# An antibody Fv against immunity protein 50 of Granulicella aggregans

The target was immunity protein 50 of a polymorphic toxin system, or possibly one domain of it: MQVLDIQGYSYEPSEGLLRTLNRSLVTSGGWVIDRRPISSTNYEFTLEIELRFVLDLYAGVIASGVELTRANHLAFTDLCTCRLHLKGSSELRQIIGIRLEVCFLSQQGSNALLHPGYSVA

The starting antibody Fv had the sequence: VH: EVQLVQSGGGLVKPGGSLRLSCAASGITLSDYHASWVRQAPGKGLEWVSVITSSGNTAYADSVKGRFTISRDNSKNTLYLQMNSLRAEDTAVYYCARLELLQPGILGMDYWGQGTLVTVSS VL: DIQMTQSPSSLSASVGDRVTITCRASQSVSNFLNWYQQKPGKAPKLLIYAASSLQSGVPSRFSGSGSETEFTLTISSLHPDDFATYYCQQMSYDSPWTFGQGTKVEIK

Predicted structure:
Amino acid sequence: MQVLDIQGYSYEPSEGLLRTLNRSLVTSGGWVIDRRPISSTNYEFTLEIELRFVLDLYAGVIASGVELTRANHLAFTDLCTCRLHLKGSSELRQIIGIRLEVCFLSQQGSNALLHPGYSVA
Amino acid sequence: EVQLVQSGGGLVKPGGSLRLSCAASGITLSDYHASWVRQAPGKGLEWVSVITSSGNTAYADSVKGRFTISRDNSKNTLYLQMNSLRAEDTAVYYCARLELLQPGILGMDYWGQGTLVTVSS
Amino acid sequence: DIQMTQSPSSLSASVGDRVTITCRASQSVSNFLNWYQQKPGKAPKLLIYAASSLQSGVPSRFSGSGSETEFTLTISSLHPDDFATYYCQQMSYDSPWTFGQGTKVEIK
Repeated sequence: MQVLDIQGYSYEPSEGLLRTLNRSLVTSGGWVIDRRPISSTNYEFTLEIELRFVLDLYAGVIASGVELTRANHLAFTDLCTCRLHLKGSSELRQIIGIRLEVCFLSQQGSNALLHPGYSVA
Repeated sequence: EVQLVQSGGGLVKPGGSLRLSCAASGITLSDYHASWVRQAPGKGLEWVSVITSSGNTAYADSVKGRFTISRDNSKNTLYLQMNSLRAEDTAVYYCARLELLQPGILGMDYWGQGTLVTVSS
Repeated sequence: DIQMTQSPSSLSASVGDRVTITCRASQSVSNFLNWYQQKPGKAPKLLIYAASSLQSGVPSRFSGSGSETEFTLTISSLHPDDFATYYCQQMSYDSPWTFGQGTKVEIK
């Protein structure tokens, strides 16, 4: 199973955005396996989706207000752009694992993550 | 400064083969998606093929199975291998960089100068 | 495939004229619509992306509008440098990406 690690950020309060994001992920055809805090400012979604729905998922993540790094935009557009060249309709049903980490910048007291777009080590 | 410098092209008989080259400077090609677009004499633009930053590819139906897009990252160069050429493949071929201009929005913001391919008995 | 149909196919205009070119998609492309300018013997140049956003270095007399299936490129006051062929292009997430057939703007 292909797994995509996604880094995003937001200046909005976590409570509302996490609810909006979860709804967007589910309505796009994703199923959320887990959602957990990984620090006081960072939350992680673990989800799965069929490749044929990855376009809707990407649109949903953008619409939720999460800002993605350039590398993550390229990874999504990579999946979207060429998904229809895959062999047979059965390959479009293949499961893509997604680990989406969101950093909430408005909740940082130390300014430790002021410029989203870098990988969490 | 970003430049896409094309080479190759020329006159070839039906059934023949030709390889087009597009050398990039001022950018690392693998940080972008890249495409070939063609224009038959006196006609409009037709998308031909894309290679993504990760190396995934897609083709227009009119060229599937005959054309192969590739990239040599060590030479920062995009290629189009054209086999089983037909008269209707006669066109000016452009390479183009795909830039992420806004979240989820791609555009062809830099183009090569074009290379003429003539397929004629 | 999404078909893109431009109107008109050609037009004649004078310097200073307001020029309007329309582009219709066979199905919704949201705002994933780009406009290009091409002069004879040259590569296309990106003018507008996301239906209405002006590319860097493009004069403000160019503007785009529309969404879904109907889009318009407007040149508010035509300059000598604007006599060219204009193409719309849908560039949805999925390839293939299709261009309109072009609109040639000629000097009257």

The site was largely helical, comprising target L55, Y58, I62 and much of the stretch from R70 to L84, with H85 and K87 in a loop. Initially, the heavy chain (HC) lay mainly along target R70 to C82, while the light chain (LC) met target L55, Y58 and C80 to L84. Binder residues carry HC or LC, unprefixed residues belong to the target, and numbering is sequential along each chain rather than by an antibody scheme. All structures and binding outcomes were computed, with no experiment behind them. Each mutant was made from, and compared with, the best design so far, termed the baseline.

(1) Following HC S53Y/T57A and LC N31S, the complex was predicted to be more stable. In CDR-H2, HC S53 had only grazed L74 and D78, whereas the tyrosine packed against both and against A75. HC 57 stayed marginal, and LC 31 made no lasting contact in either form. HC P103 gained I62, while HC S54 lost its backbone hydrogen bond to D78. The ring's wider coverage of the helix may have contributed, but its effect was not isolated. This mutant became the baseline.

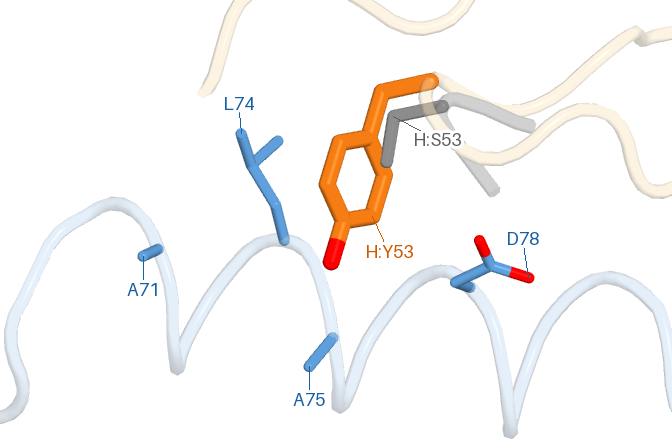
HC S53Y beside target A71, L74, A75 and D78, with the old side chain gray, the new one orange and target residues blue. In every panel, a dashed line is a polar contact in that particular model; the text counts only contacts that most of the models share.

(2) In the model, HC S54N/A57H appeared neutral for binding. Asparagine hydrogen-bonded to D78 as serine had, and histidine, like alanine, scarcely reached C82 and H85. Either small donor seemed to suit the carboxylate. The baseline was retained.

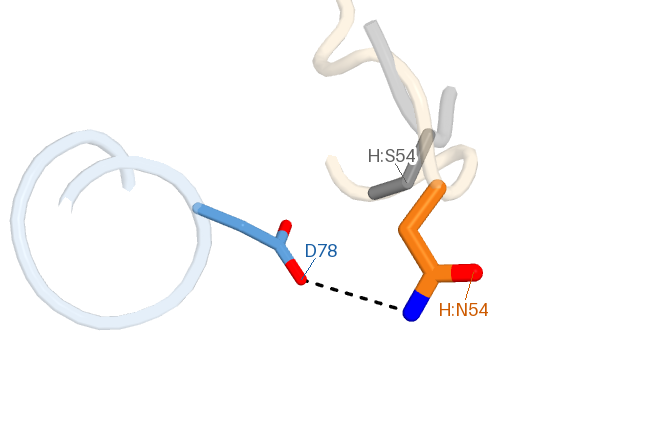
HC S54N beside target D78.

(3) According to the prediction, the HC Y32K/P103R and LC Y93E mutant bound far worse than the baseline. It could not be placed reliably on the target, so its contacts were unknown. Previously, HC Y32 had brushed R70, HC P103 had packed on I62 and H73, and LC Y93 had lain against L55, Y58, A59 and C80 while hydrogen-bonding to T81 through its backbone. Bringing charges to largely nonpolar surfaces was a plausible cause, though no single mutation could be blamed. All were discarded.

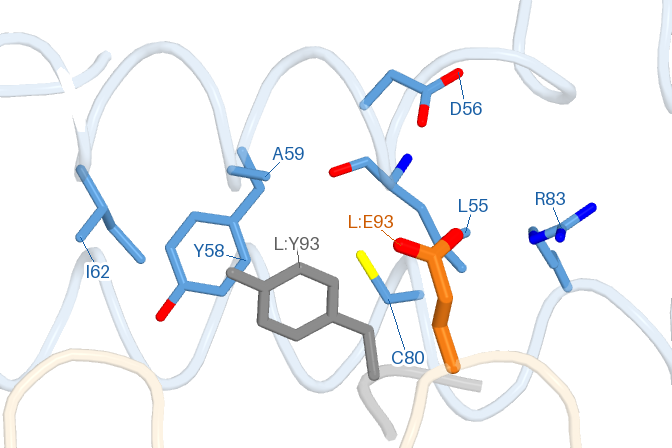
LC Y93E laid onto the baseline pose, near target L55, Y58, A59 and C80.

(4) The combination of HC N56V and LC S95G helped predicted binding. Valine kept the packing on C82 but gave up the hydrogen bond to D78, and glycine lost the serine's bond to the T81 backbone. Meanwhile HC W47 and HC A58 gained L84, and HC T52 gained T81, although HC L106 left T77 and LC Y93 left Y58 and A59. The flexible glycine may have let the interface resettle around L84, but the two mutations were not separated. Both were carried forward.

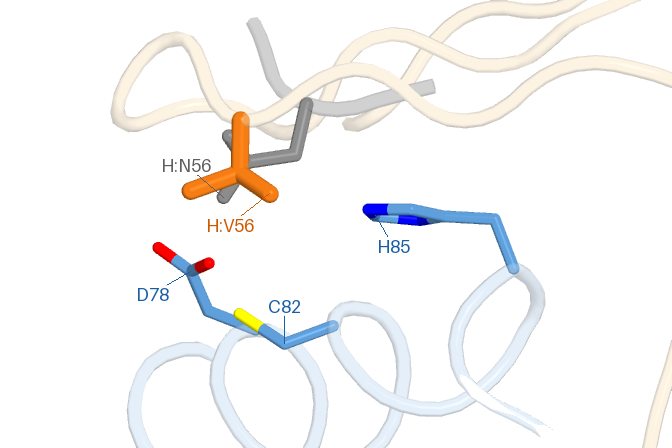
HC N56V beside target D78, C82 and H85.

(5) Owing to LC Y93G, the modelled complex weakened greatly, and no dependable binding orientation emerged. This CDR-L3 tyrosine had packed on L55, T77 and C80, a surface that glycine has no side chain to cover. As the only mutation, it identified the tyrosine as a probable anchor. The baseline stood.

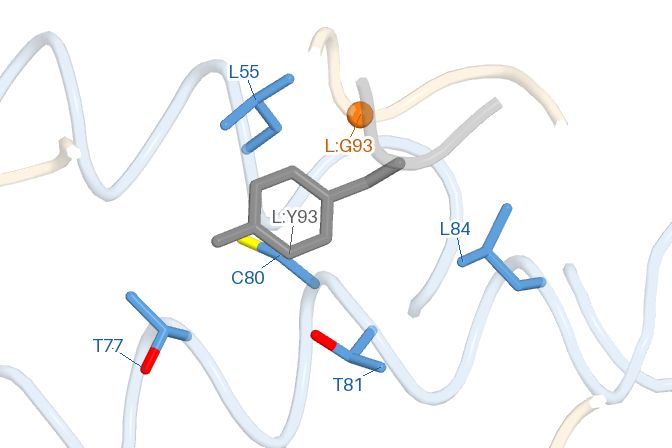
LC Y93G near target L55, T77, C80, T81 and L84.

(6) With HC G104P in place, recognition of the target was expected to improve. The CDR-H3 glycine had formed a backbone hydrogen bond to Y58; proline instead packed on Y58 and L55. HC Y32 also settled on R70, and HC L100 on R70 and T77. The gain belonged to this mutation alone, probably because the ring covered hydrophobic surface and stiffened the loop. The proline entered the baseline.

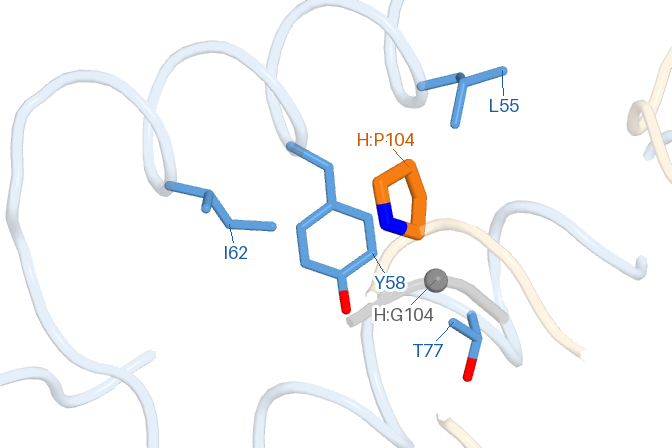
HC G104P beside target L55, Y58, I62 and T77.

(7) Following HC A58S and LC Y93F, the computed complex was less stable. Serine kept the alanine's contact with L84 and added a hydrogen bond to H85. Phenylalanine retained L55, C80 and T81 but lost L84. Either the missing tyrosine hydroxyl or a polar group beside L84 could have been responsible; the contacts did not decide between them. Neither mutation was kept.

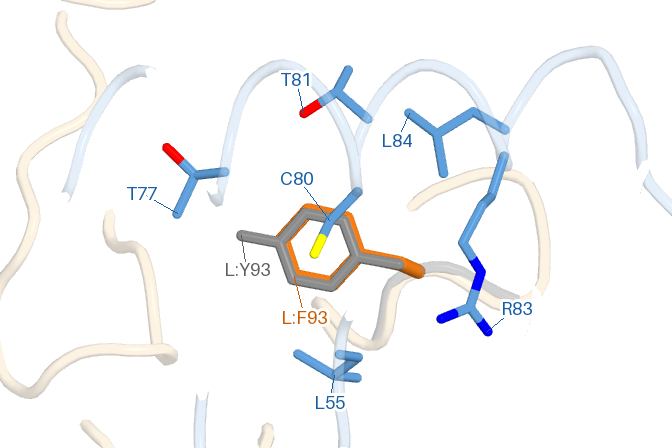
LC Y93F beside target L55, C80, T81 and L84.

(8) By the calculation, HC S54D/L106R with LC Y93L appeared to compromise binding severely, leaving no credible bound arrangement. HC S54 had hydrogen-bonded to D78, where an aspartate would face a like charge. HC L106 had packed on T77, a snug fit for a long, charged arginine, and LC Y93 had spanned L55, C80, T81 and L84. Any of the three could have contributed, and the mutant was set aside.

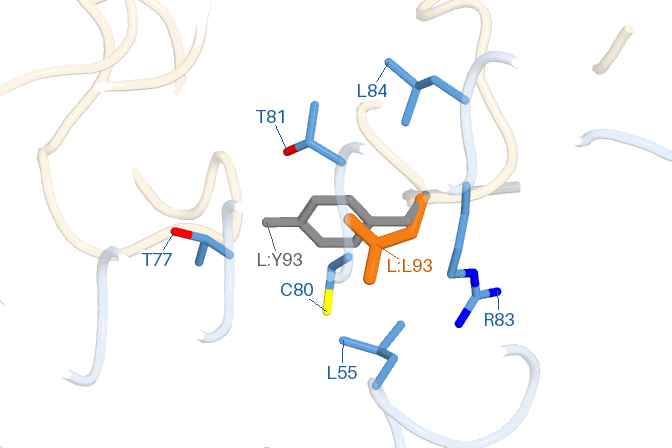
LC Y93L laid onto the baseline pose, near target L55, C80, T81 and L84.

(9) The mutant carrying HC Y32H and LC F32G was predicted to bind far worse than the baseline. Histidine hydrogen-bonded to R70 where tyrosine had packed on it, and glycine abandoned the phenylalanine's contact with L55. HC L100 also lost R70 and T77, and LC Y93 lost L84. The new polar contact apparently could not offset the packing lost at both ends of the site. The baseline was unchanged.

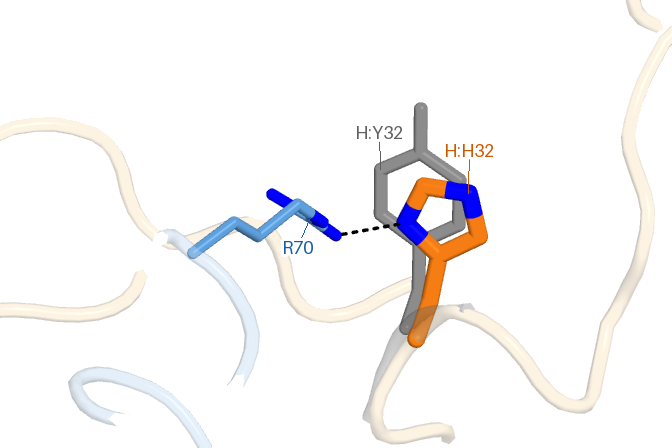
HC Y32H beside target R70.

(10) The HC D31G/V56N change favored binding in the model. Glycine preserved the aspartate's backbone hydrogen bond to R70, which needed no side chain. The restored asparagine packed on C82, as valine had, and recovered its hydrogen bond to D78. HC V50 gained T81 and HC K64 gained H85, while HC Y53 lost A75 and LC Y93 lost L84. Since improvements had accompanied both directions of exchange at HC 56, the accompanying glycines may have mattered in each case. This mutant became the baseline.

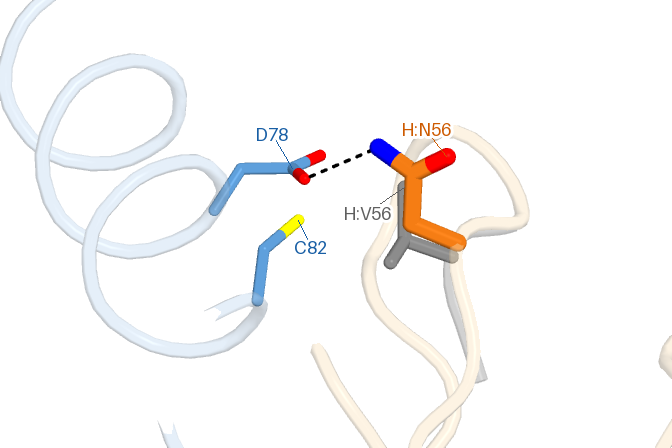
HC V56N beside target D78 and C82.

(11) As a result of LC Y93K, the predicted complex weakened sharply. Lysine kept L55 and formed a salt bridge with D56 and a backbone hydrogen bond to R83, but left C80 and T81. LC D94 lost its salt bridge to R83, and HC P104 shifted from L55 toward A59 and I62. An ion pair seemed a poor substitute for an aromatic ring against the helix. The tyrosine was retained.

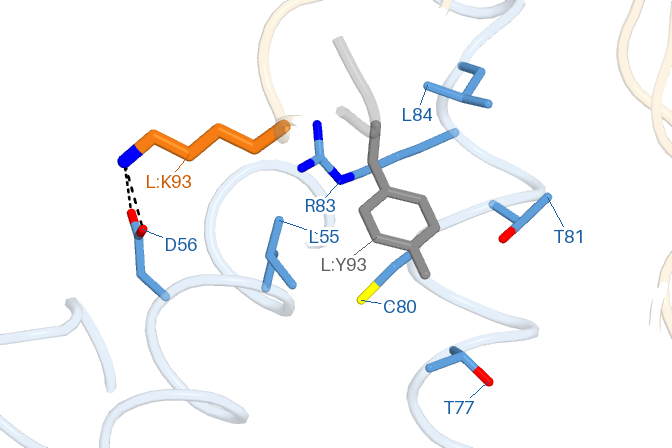
LC Y93K beside target L55, D56, C80, T81 and R83.

(12) With LC Y93L/D94W, computed recognition deteriorated greatly. Leucine held L55 and C80 but not T81. Tryptophan exchanged the salt bridge to R83 for broad packing on R52, L55, C80, R83 and L92. However, HC P104 lost L55, HC L106 lost T77 and HC K64 lost H85, suggesting that the added bulk, the missing tyrosine or both had unseated the heavy chain. The pair was not adopted.

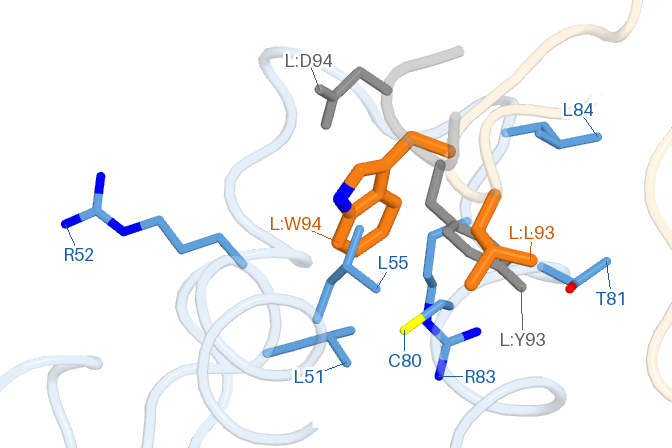
LC Y93L/D94W beside target R52, L55, C80, T81 and R83.

(13) After HC Y32R/L100G and LC Y93L, the complex was predicted to be much less stable, and its geometry was uncertain. Arginine replaced a ring that had packed on R70, risking charge repulsion. Glycine removed a leucine that had covered R70, H73, L74 and T77, and LC 93 again lost the ring that had lain on L55, C80 and T81. Their separate costs remained unknown, and the baseline was kept.

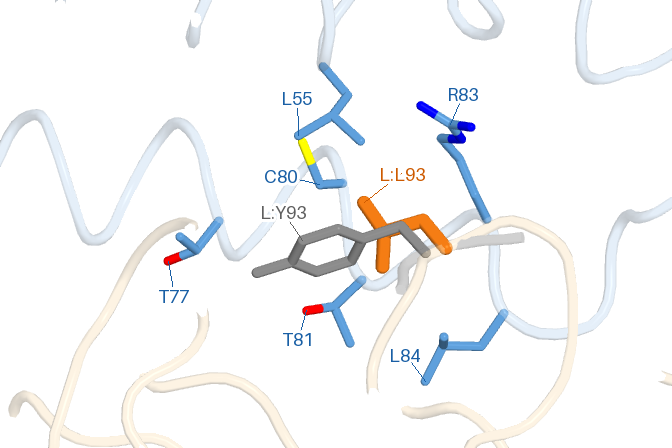
LC Y93L laid onto the baseline pose, near target L55, T77, C80 and T81.

(14) In the computation, LC D94E appeared to be neutral. Glutamate formed the same salt bridge with R83 as aspartate, so the extra methylene was apparently accommodated without benefit. The aspartate stayed.

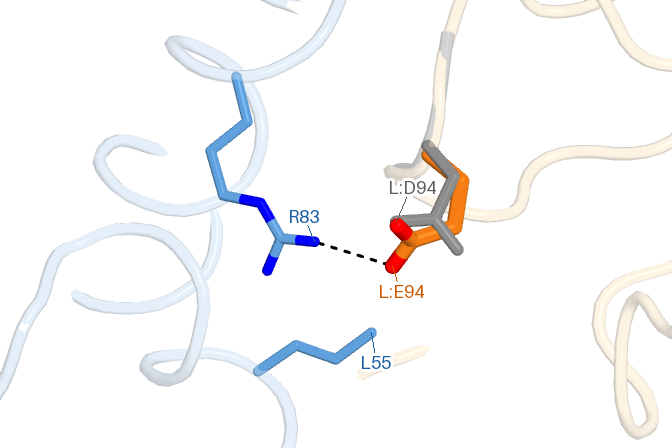
LC D94E beside target L55 and R83.

(15) According to the prediction, the HC Y53D and LC D94A mutant bound about as well as the baseline. Aspartate only skimmed L74, where tyrosine had packed on L74 and D78, and alanine gave up the salt bridge to R83. Neither interaction therefore seemed essential, which also cautioned against crediting the first mutant's gain to HC Y53 alone. The baseline remained.

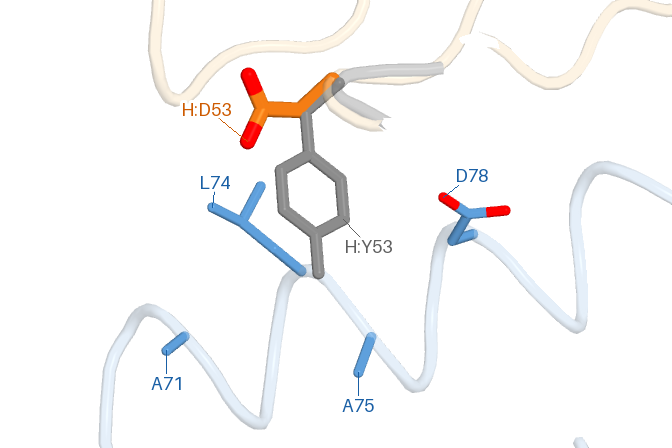
HC Y53D near target A71, L74, A75 and D78.

The best design overall was the tenth mutant, which differed from the start by HC D31G/S53Y/T57A/G104P and LC N31S/S95G. Its interface was modelled with confidence, and its predicted binding was far better than the starting antibody's.

The final sequence was: VH: EVQLVQSGGGLVKPGGSLRLSCAASGITLSGYHASWVRQAPGKGLEWVSVITYSGNAAYADSVKGRFTISRDNSKNTLYLQMNSLRAEDTAVYYCARLELLQPPILGMDYWGQGTLVTVSS VL: DIQMTQSPSSLSASVGDRVTITCRASQSVSSFLNWYQQKPGKAPKLLIYAASSLQSGVPSRFSGSGSETEFTLTISSLHPDDFATYYCQQMSYDGPWTFGQGTKVEIK

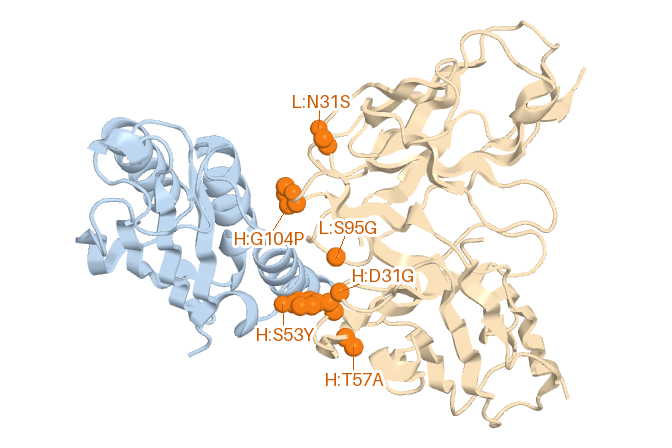
The whole final complex, with the target pale blue, the binder pale orange and side chains differing from the start as orange spheres.

For this target, the predictions favored ring-shaped side chains over the surface formed by L55, Y58, C80 and T81. The clearest cases were tyrosine at LC 93, where every mutant bearing a replacement fared worse, and proline at HC 104. The preferred design also placed LC F32 on L55, HC Y32 on R70 and HC L100 along R70 to T77, although these were altered only in combination. It paired HC E99 with R70, an interaction never varied, and met D78 with small neutral hydrogen-bonding residues at HC 52, 54 and 56. HC 53, HC 57 and LC 94 appeared more tolerant. The predictions argued against stripping the packing residues to glycine, introducing charges on the hydrophobic surface or like charges beside R70 and D78, and trading established packing for a new hydrogen bond or salt bridge.